Side-chain replacements in an antibody Fv modelled against an HPr domain-containing protein

The target was an HPr domain-containing protein from an unclassified Geomicrobium, or possibly one domain of it: MREAQIITIQLDENQTIFELSHCLSRYKSEVFVKKRVGGALYDVNLKSVLGLINLQLKNDDVVTVYAVGHDSREAVEAAVDFLS

The starting binder was an antibody Fv: VH: EVQLQESGPSLVKPSQTLSLTCSVTGDATFSLKQSWIRKFPGNKLEYMGYIKYFGYTYYHPSLKSRISITRDTSKNQYYLQLNSVTTEDTATYYCASHQTTVWGAGTTVTVSS VL: DIVLTQSPATLSVTPGDSVSLSCRASQSVSEVLHWYQQKSHESPRLLIKYAYQQQSGIPSRFSGSGSGTDFTLSINSVETEDFGMYFCQQAYRRPYTFGGGTKLEIK

Numbering ran sequentially along each chain, without an antibody scheme. Binder residues are marked heavy or light, and unmarked residues belong to the target. All structures and effects on binding were computed rather than measured, and may be mistaken.

In the starting model, the site spanned a loop and its neighbouring helices and strands. Loop residue D12 formed salt bridges with heavy K52 and light R94, and a hydrogen bond with heavy Y50. The heavy chain also met the helical residues E19, C23, V80, D81 and F82, while the light chain met the strand residues I6, I7, T8 and D60. Each mutant was made from, and compared with, the best design so far, called the working design.

(1) The predicted outcome of heavy L32->N with light K49->S was a complex of about the same stability. In CDR-H1, heavy N32 lay against A78 and D81 as the leucine had, suggesting that this position tolerated a polar side chain. The light replacement, in the framework, removed only a glancing contact with Q5. The starting design was retained.

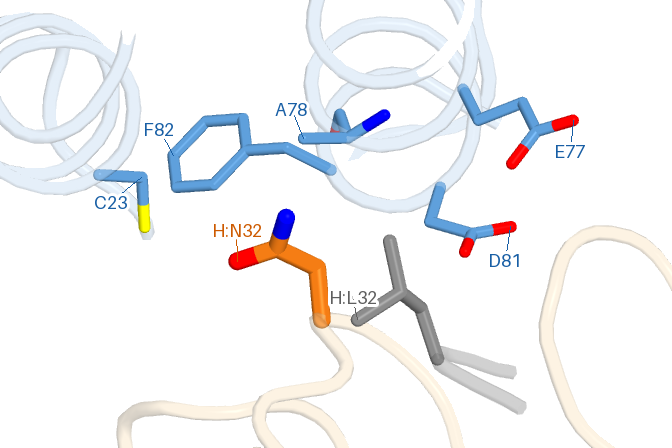
Heavy L32->N is shown near A78 and D81, with the old side chain in gray, the new one in orange and target residues in blue. In every panel, a dashed line is a polar contact in that particular model; a bond that most other predictions lack is treated as absent in the text.

(2) Heavy F30->L, heavy Y56->I and light K49->N were predicted to disfavor complex formation strongly. The mutant could not be placed reliably on the target and was discarded. In CDR-H2, heavy Y56 had rested against D12, N14, Q15 and E19, hydrogen bonding to E19 and the N14 backbone. Isoleucine lacks both ring and hydroxyl, a plausible cause given that the other two positions had only grazed the target.

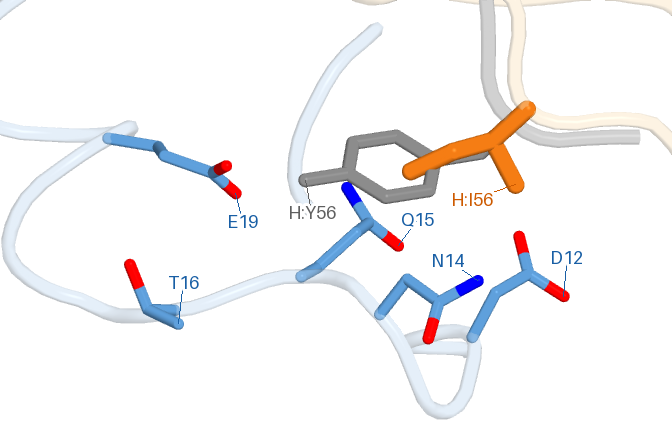
Heavy Y56->I is shown with D12, N14, Q15 and E19.

(3) The binder received heavy F30->W, heavy L32->H and light Y92->L, and the computed outcome for binding was an improvement. Heavy H32 kept the contacts with A78 and D81, and its polar ring suited a new hydrogen bond to Y27. Heavy W30 brushed R26 instead of E77. In CDR-L3, light L92 lost the packing against T8 but still bonded to Q10 through its backbone. Other hydrogen bonds came and went, and no single replacement could be credited. All three entered the working design.

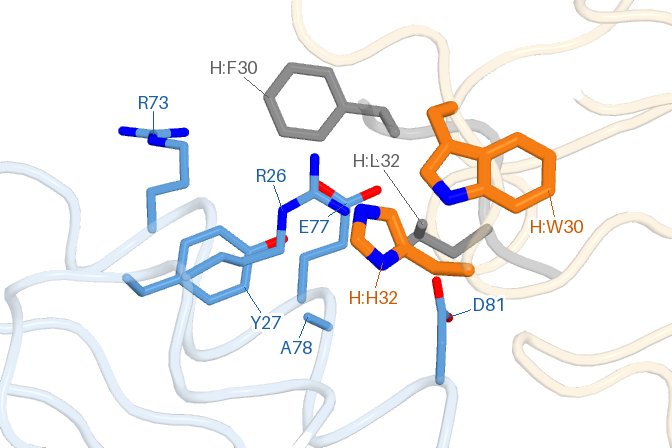
Heavy L32->H and F30->W are shown with R26, Y27, E77, A78 and D81.

(4) Within the binder, heavy A28->Y and F54->T decreased the predicted affinity. Heavy F54, in CDR-H2, had lain against E19, H22 and F82. In a shifted pose, the smaller threonine touched N14 and hydrogen bonded to D12, while heavy H32 lost its bond to Y27. Heavy position 28 made no lasting contact in either form, so loss of the ring seemed the likelier cause. Neither replacement was kept.

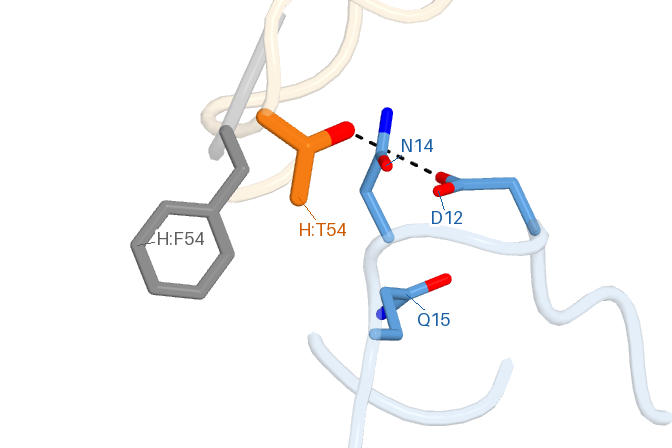
Heavy F54->T is shown with D12, N14 and Q15, the old binder overlaid on the new pose.

(5) For the mutant carrying heavy Y56->D and light L92->I, modelled affinity was far lower than for the working design. No dependable pose emerged, and the pair was dropped. Aspartate removed the ring that had covered N14, Q15 and E19, and its charge may have been repelled by E19. Light L92 had bonded to Q10 through its backbone, which isoleucine could in principle also do.

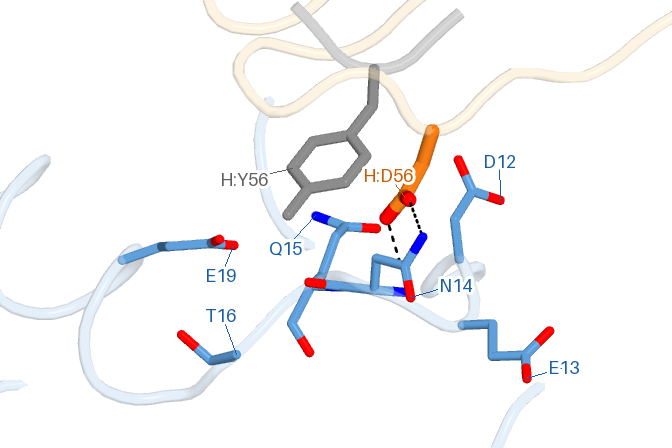
Heavy Y56->D is shown with D12, N14, Q15 and E19.

(6) Owing to heavy K52->H and Y53->D, the modelled complex weakened greatly. Heavy K52, in CDR-H2, had paired with D12 and hydrogen bonded to Q15 and the backbones of Q10, F82 and S84. The shorter, largely neutral histidine merely rested against F82. Heavy D53 lost the tyrosine's contact with C23 and brought negative charge toward an already acidic site. The working design stood.

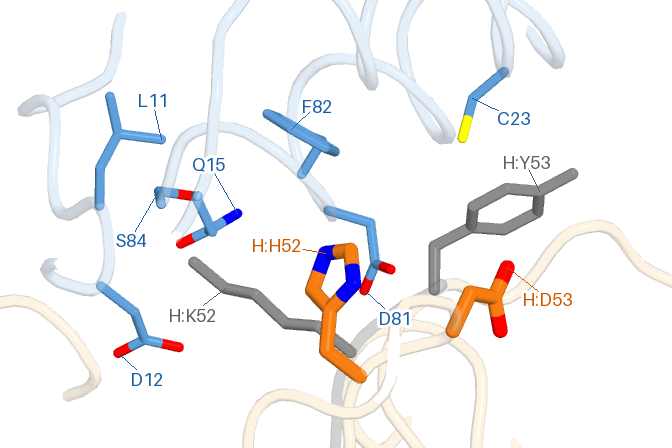
Heavy K52->H and Y53->D are shown with D12, Q15, C23, F82 and S84.

(7) The predicted outcome of heavy Y50->F with heavy K52->R was a less stable complex. Lacking a hydroxyl, heavy F50 lost the hydrogen bond to D12 and scarcely reached that residue. Heavy R52 kept the D12 salt bridge but bonded to the backbones of D81 and F82, in place of the lysine's wider network. Conserving charge and ring shape was apparently insufficient, and both replacements were set aside.

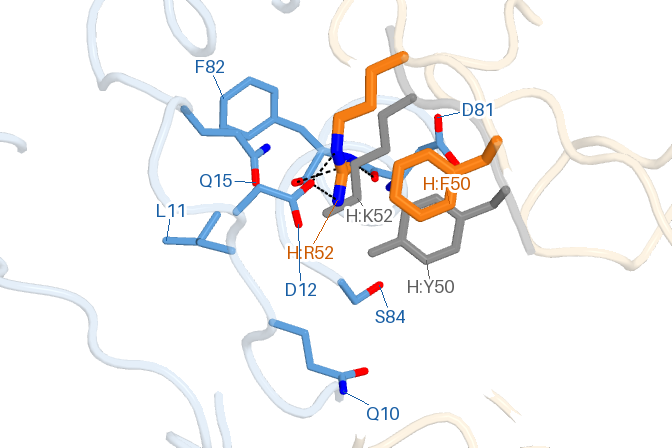
Heavy K52->R and Y50->F are shown with D12, Q15, D81 and F82.

(8) Heavy Y53->F and light S30->N were predicted to favor complex formation. Heavy F53 lay against H22 as well as C23, although heavy F54 lost contact with F82. Light position 30, in CDR-L1, had no stable contact before or after. The less polar ring may have suited this helical surface, but the contacts explained the gain only partly. Both replacements were carried forward.

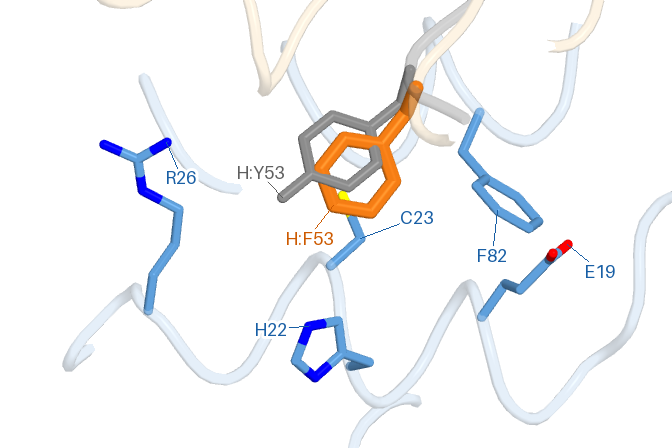
Heavy Y53->F is shown with H22, C23 and F82.

(9) Heavy K52->Y, light Y50->F and light R93->H were introduced, and the computed outcome for binding was a steep decline. The mutant had no credible pose and was not kept. It lacked the positive charges that had paired with D12, from heavy K52, and with D60, from light R93. The light Y50 ring, which had lain along I7 and T8, also lost its hydroxyl. These effects could not be separated.

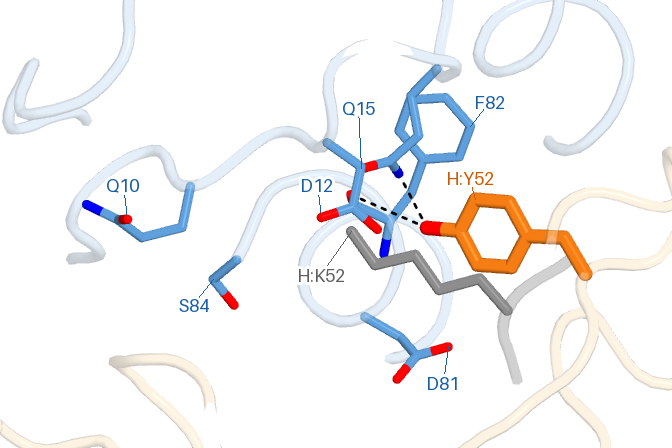
Heavy K52->Y is shown with D12, Q15 and F82.

(10) Within the binder, heavy F54->T and light R94->L sharply decreased the predicted affinity. Threonine removed a ring that had met E19 and H22, and leucine could not reproduce the salt bridge from CDR-L3 to D12. Either loss may have mattered, but the new contacts could not be modelled with confidence. The working design was unchanged.

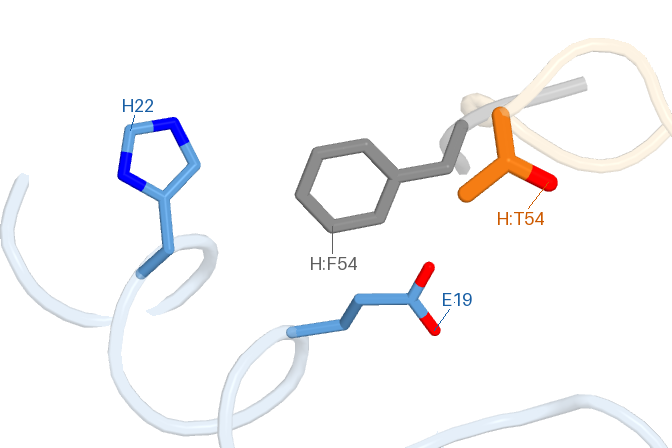
Heavy F54->T is shown with E19 and H22, the mutant overlaid on the earlier design's pose.

(11) For the mutant carrying light Y50->L and L92->A, expected affinity was far below that of the working design. In CDR-L2, light L50 touched I6 instead of I7 and T8. Light A92 only skimmed T8 and Q10, losing its backbone bond to the latter, and light V32 also left T8. The smaller side chains probably seated the light chain less well along the strand, and neither was retained.

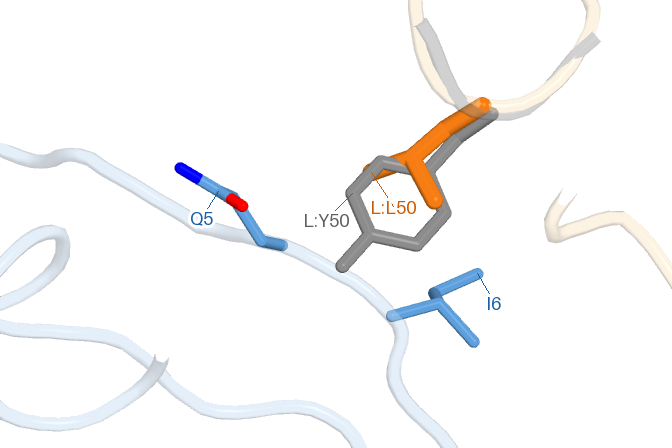
Light Y50->L is shown with Q5 and I6, the old binder overlaid on the new pose.

(12) Owing to heavy K52->I and F54->K, the modelled complex strengthened. Heavy I52 gave up the lysine's salt bridge and hydrogen bonds and instead nestled against D12 and N14. Heavy K54 lost the ring's contact with H22 but formed a salt bridge with E19. The pose shifted, with heavy S31 bonding to D81 and light R94 pairing additionally with E13, while heavy F53 left C23. Relocating the positive charge may have matched the acidic surface better. The pair entered the working design together.

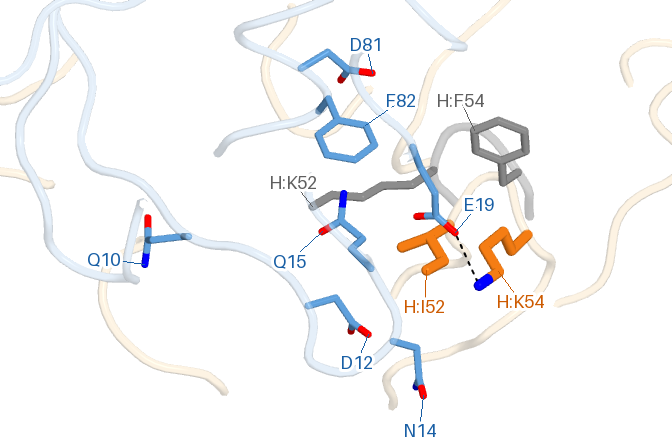
Heavy K52->I and F54->K are shown with D12, N14, Q15 and E19.

(13) The predicted outcome of heavy I52->K, K54->T and T100->M was a much less stable complex. As the pose shifted, heavy K52 bonded to Q15 and the backbones of Q10 and F82, but did not recover its D12 salt bridge. Heavy T54 exchanged the E19 salt bridge for a hydrogen bond to D12 and contact with Q15. Heavy position 100, in CDR-H3, remained without lasting contact. The new hydrogen bonds apparently did not repay the losses, and the mutant was rejected.

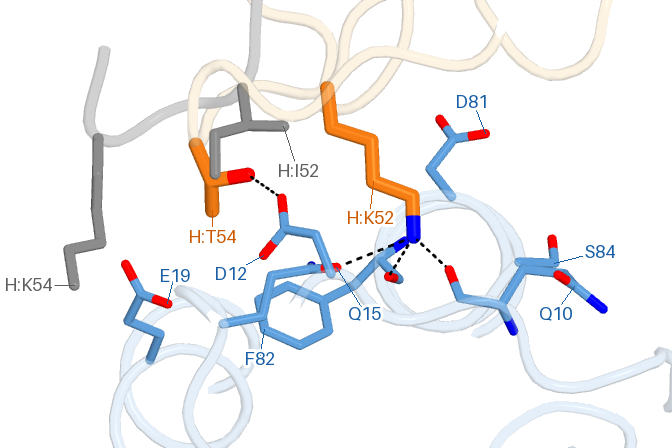
Heavy I52->K and K54->T are shown with Q10, D12, Q15, E19 and F82.

(14) Heavy A28->Y, heavy K54->T and light Q54->L were predicted to disfavor complex formation markedly. Of the replaced residues, only heavy K54 had steadily engaged the target, so loss of its salt bridge with E19 was the simplest explanation. No reliable pose was available to check this, and none of the three was kept.

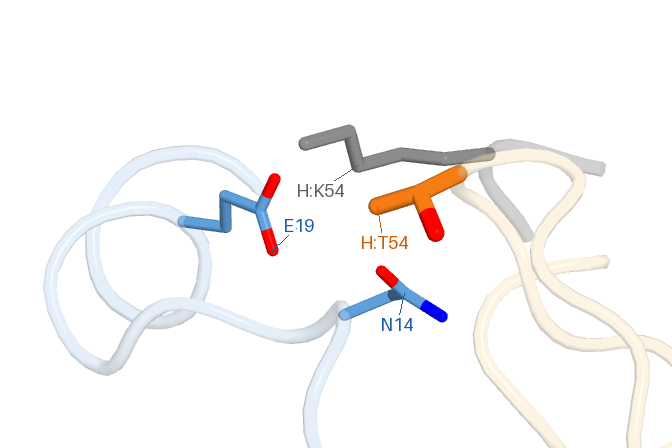
Heavy K54->T is shown with N14 and E19, the mutant overlaid on the earlier design's pose.

(15) The binder received heavy I52->K and light Y52->S, and the computed outcome for binding was a large decline. Heavy K52 traded packing against D12 and N14 for hydrogen bonds to Q15 and the backbones of Q10, F82 and S84. The pose moved, and heavy S31 and heavy H32 lost their bonds to D81. Light position 52 had no persistent contact in either form. Lysine at heavy position 52 therefore seemed to fit poorly alongside heavy K54, and the working design stood.

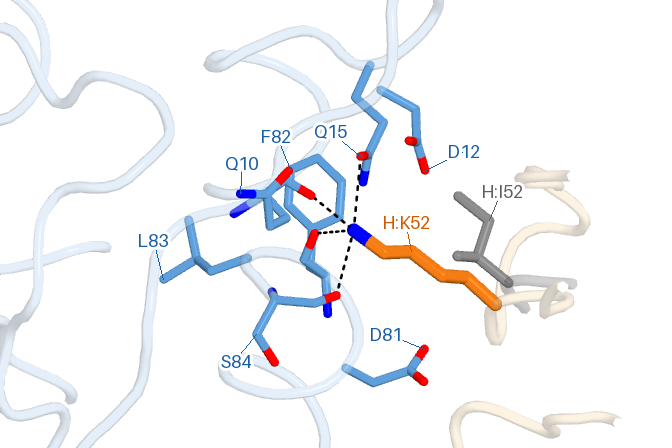
Heavy I52->K is shown with Q10, Q15, F82 and S84, the old binder overlaid on the new pose.

(16) Within the binder, heavy K54->T and light R94->L greatly decreased the predicted affinity. Neutral side chains replaced the charged partners of E19 on the helix and of D12 and E13 in the loop. Poorer charge complementarity was the probable cause, although the mutant yielded no trustworthy pose. It was discarded.

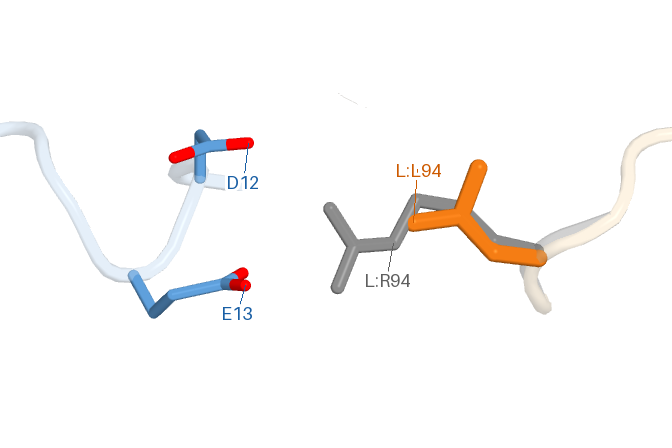
Light R94->L is shown with D12 and E13, the mutant overlaid on the earlier design's pose.

The best design overall was mutant 12, predicted to bind far better than the start. It combined heavy F30->W, L32->H, K52->I, Y53->F and F54->K with light S30->N and Y92->L.

Its sequence was: VH: EVQLQESGPSLVKPSQTLSLTCSVTGDATWSHKQSWIRKFPGNKLEYMGYIIFKGYTYYHPSLKSRISITRDTSKNQYYLQLNSVTTEDTATYYCASHQTTVWGAGTTVTVSS VL: DIVLTQSPATLSVTPGDSVSLSCRASQSVNEVLHWYQQKSHESPRLLIKYAYQQQSGIPSRFSGSGSGTDFTLSINSVETEDFGMYFCQQALRRPYTFGGGTKLEIK

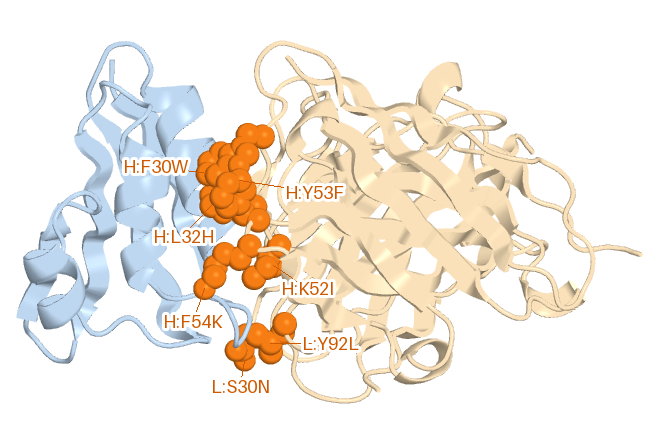
The whole final complex is shown with the target in pale blue, the binder in pale orange and side chains that differ from the start as orange spheres.

Because replacements were never tested singly, the preferences at each position remained inferences. The predictions favored positive side chains facing the target's acidic residues: heavy K54 at E19, light R94 at D12 and E13, and light R93 at D60. Around the loop they favored tyrosines at heavy positions 50 and 56, with aliphatic heavy I52 once heavy K54 was present. Polar heavy S31, H32 and Q99 met the helix around D81, and aromatic heavy W30 covered C23. Along the strand and into the loop, the favored design had light Y50 against I7 and T8, light V32 against T8, light Q53 bonded to the I6 backbone, and the backbone of light L92 bonded to Q10.

The predictions disfavored every mutant with threonine at heavy position 54, isoleucine or aspartate at heavy position 56, or histidine, arginine or tyrosine at heavy position 52. The same held for those that placed aspartate at heavy position 53, removed either CDR-L3 arginine, or shrank light positions 50 and 92 together. Overall, they favored well-placed positive charge supported by packing over additional hydrogen bonds from any one side chain.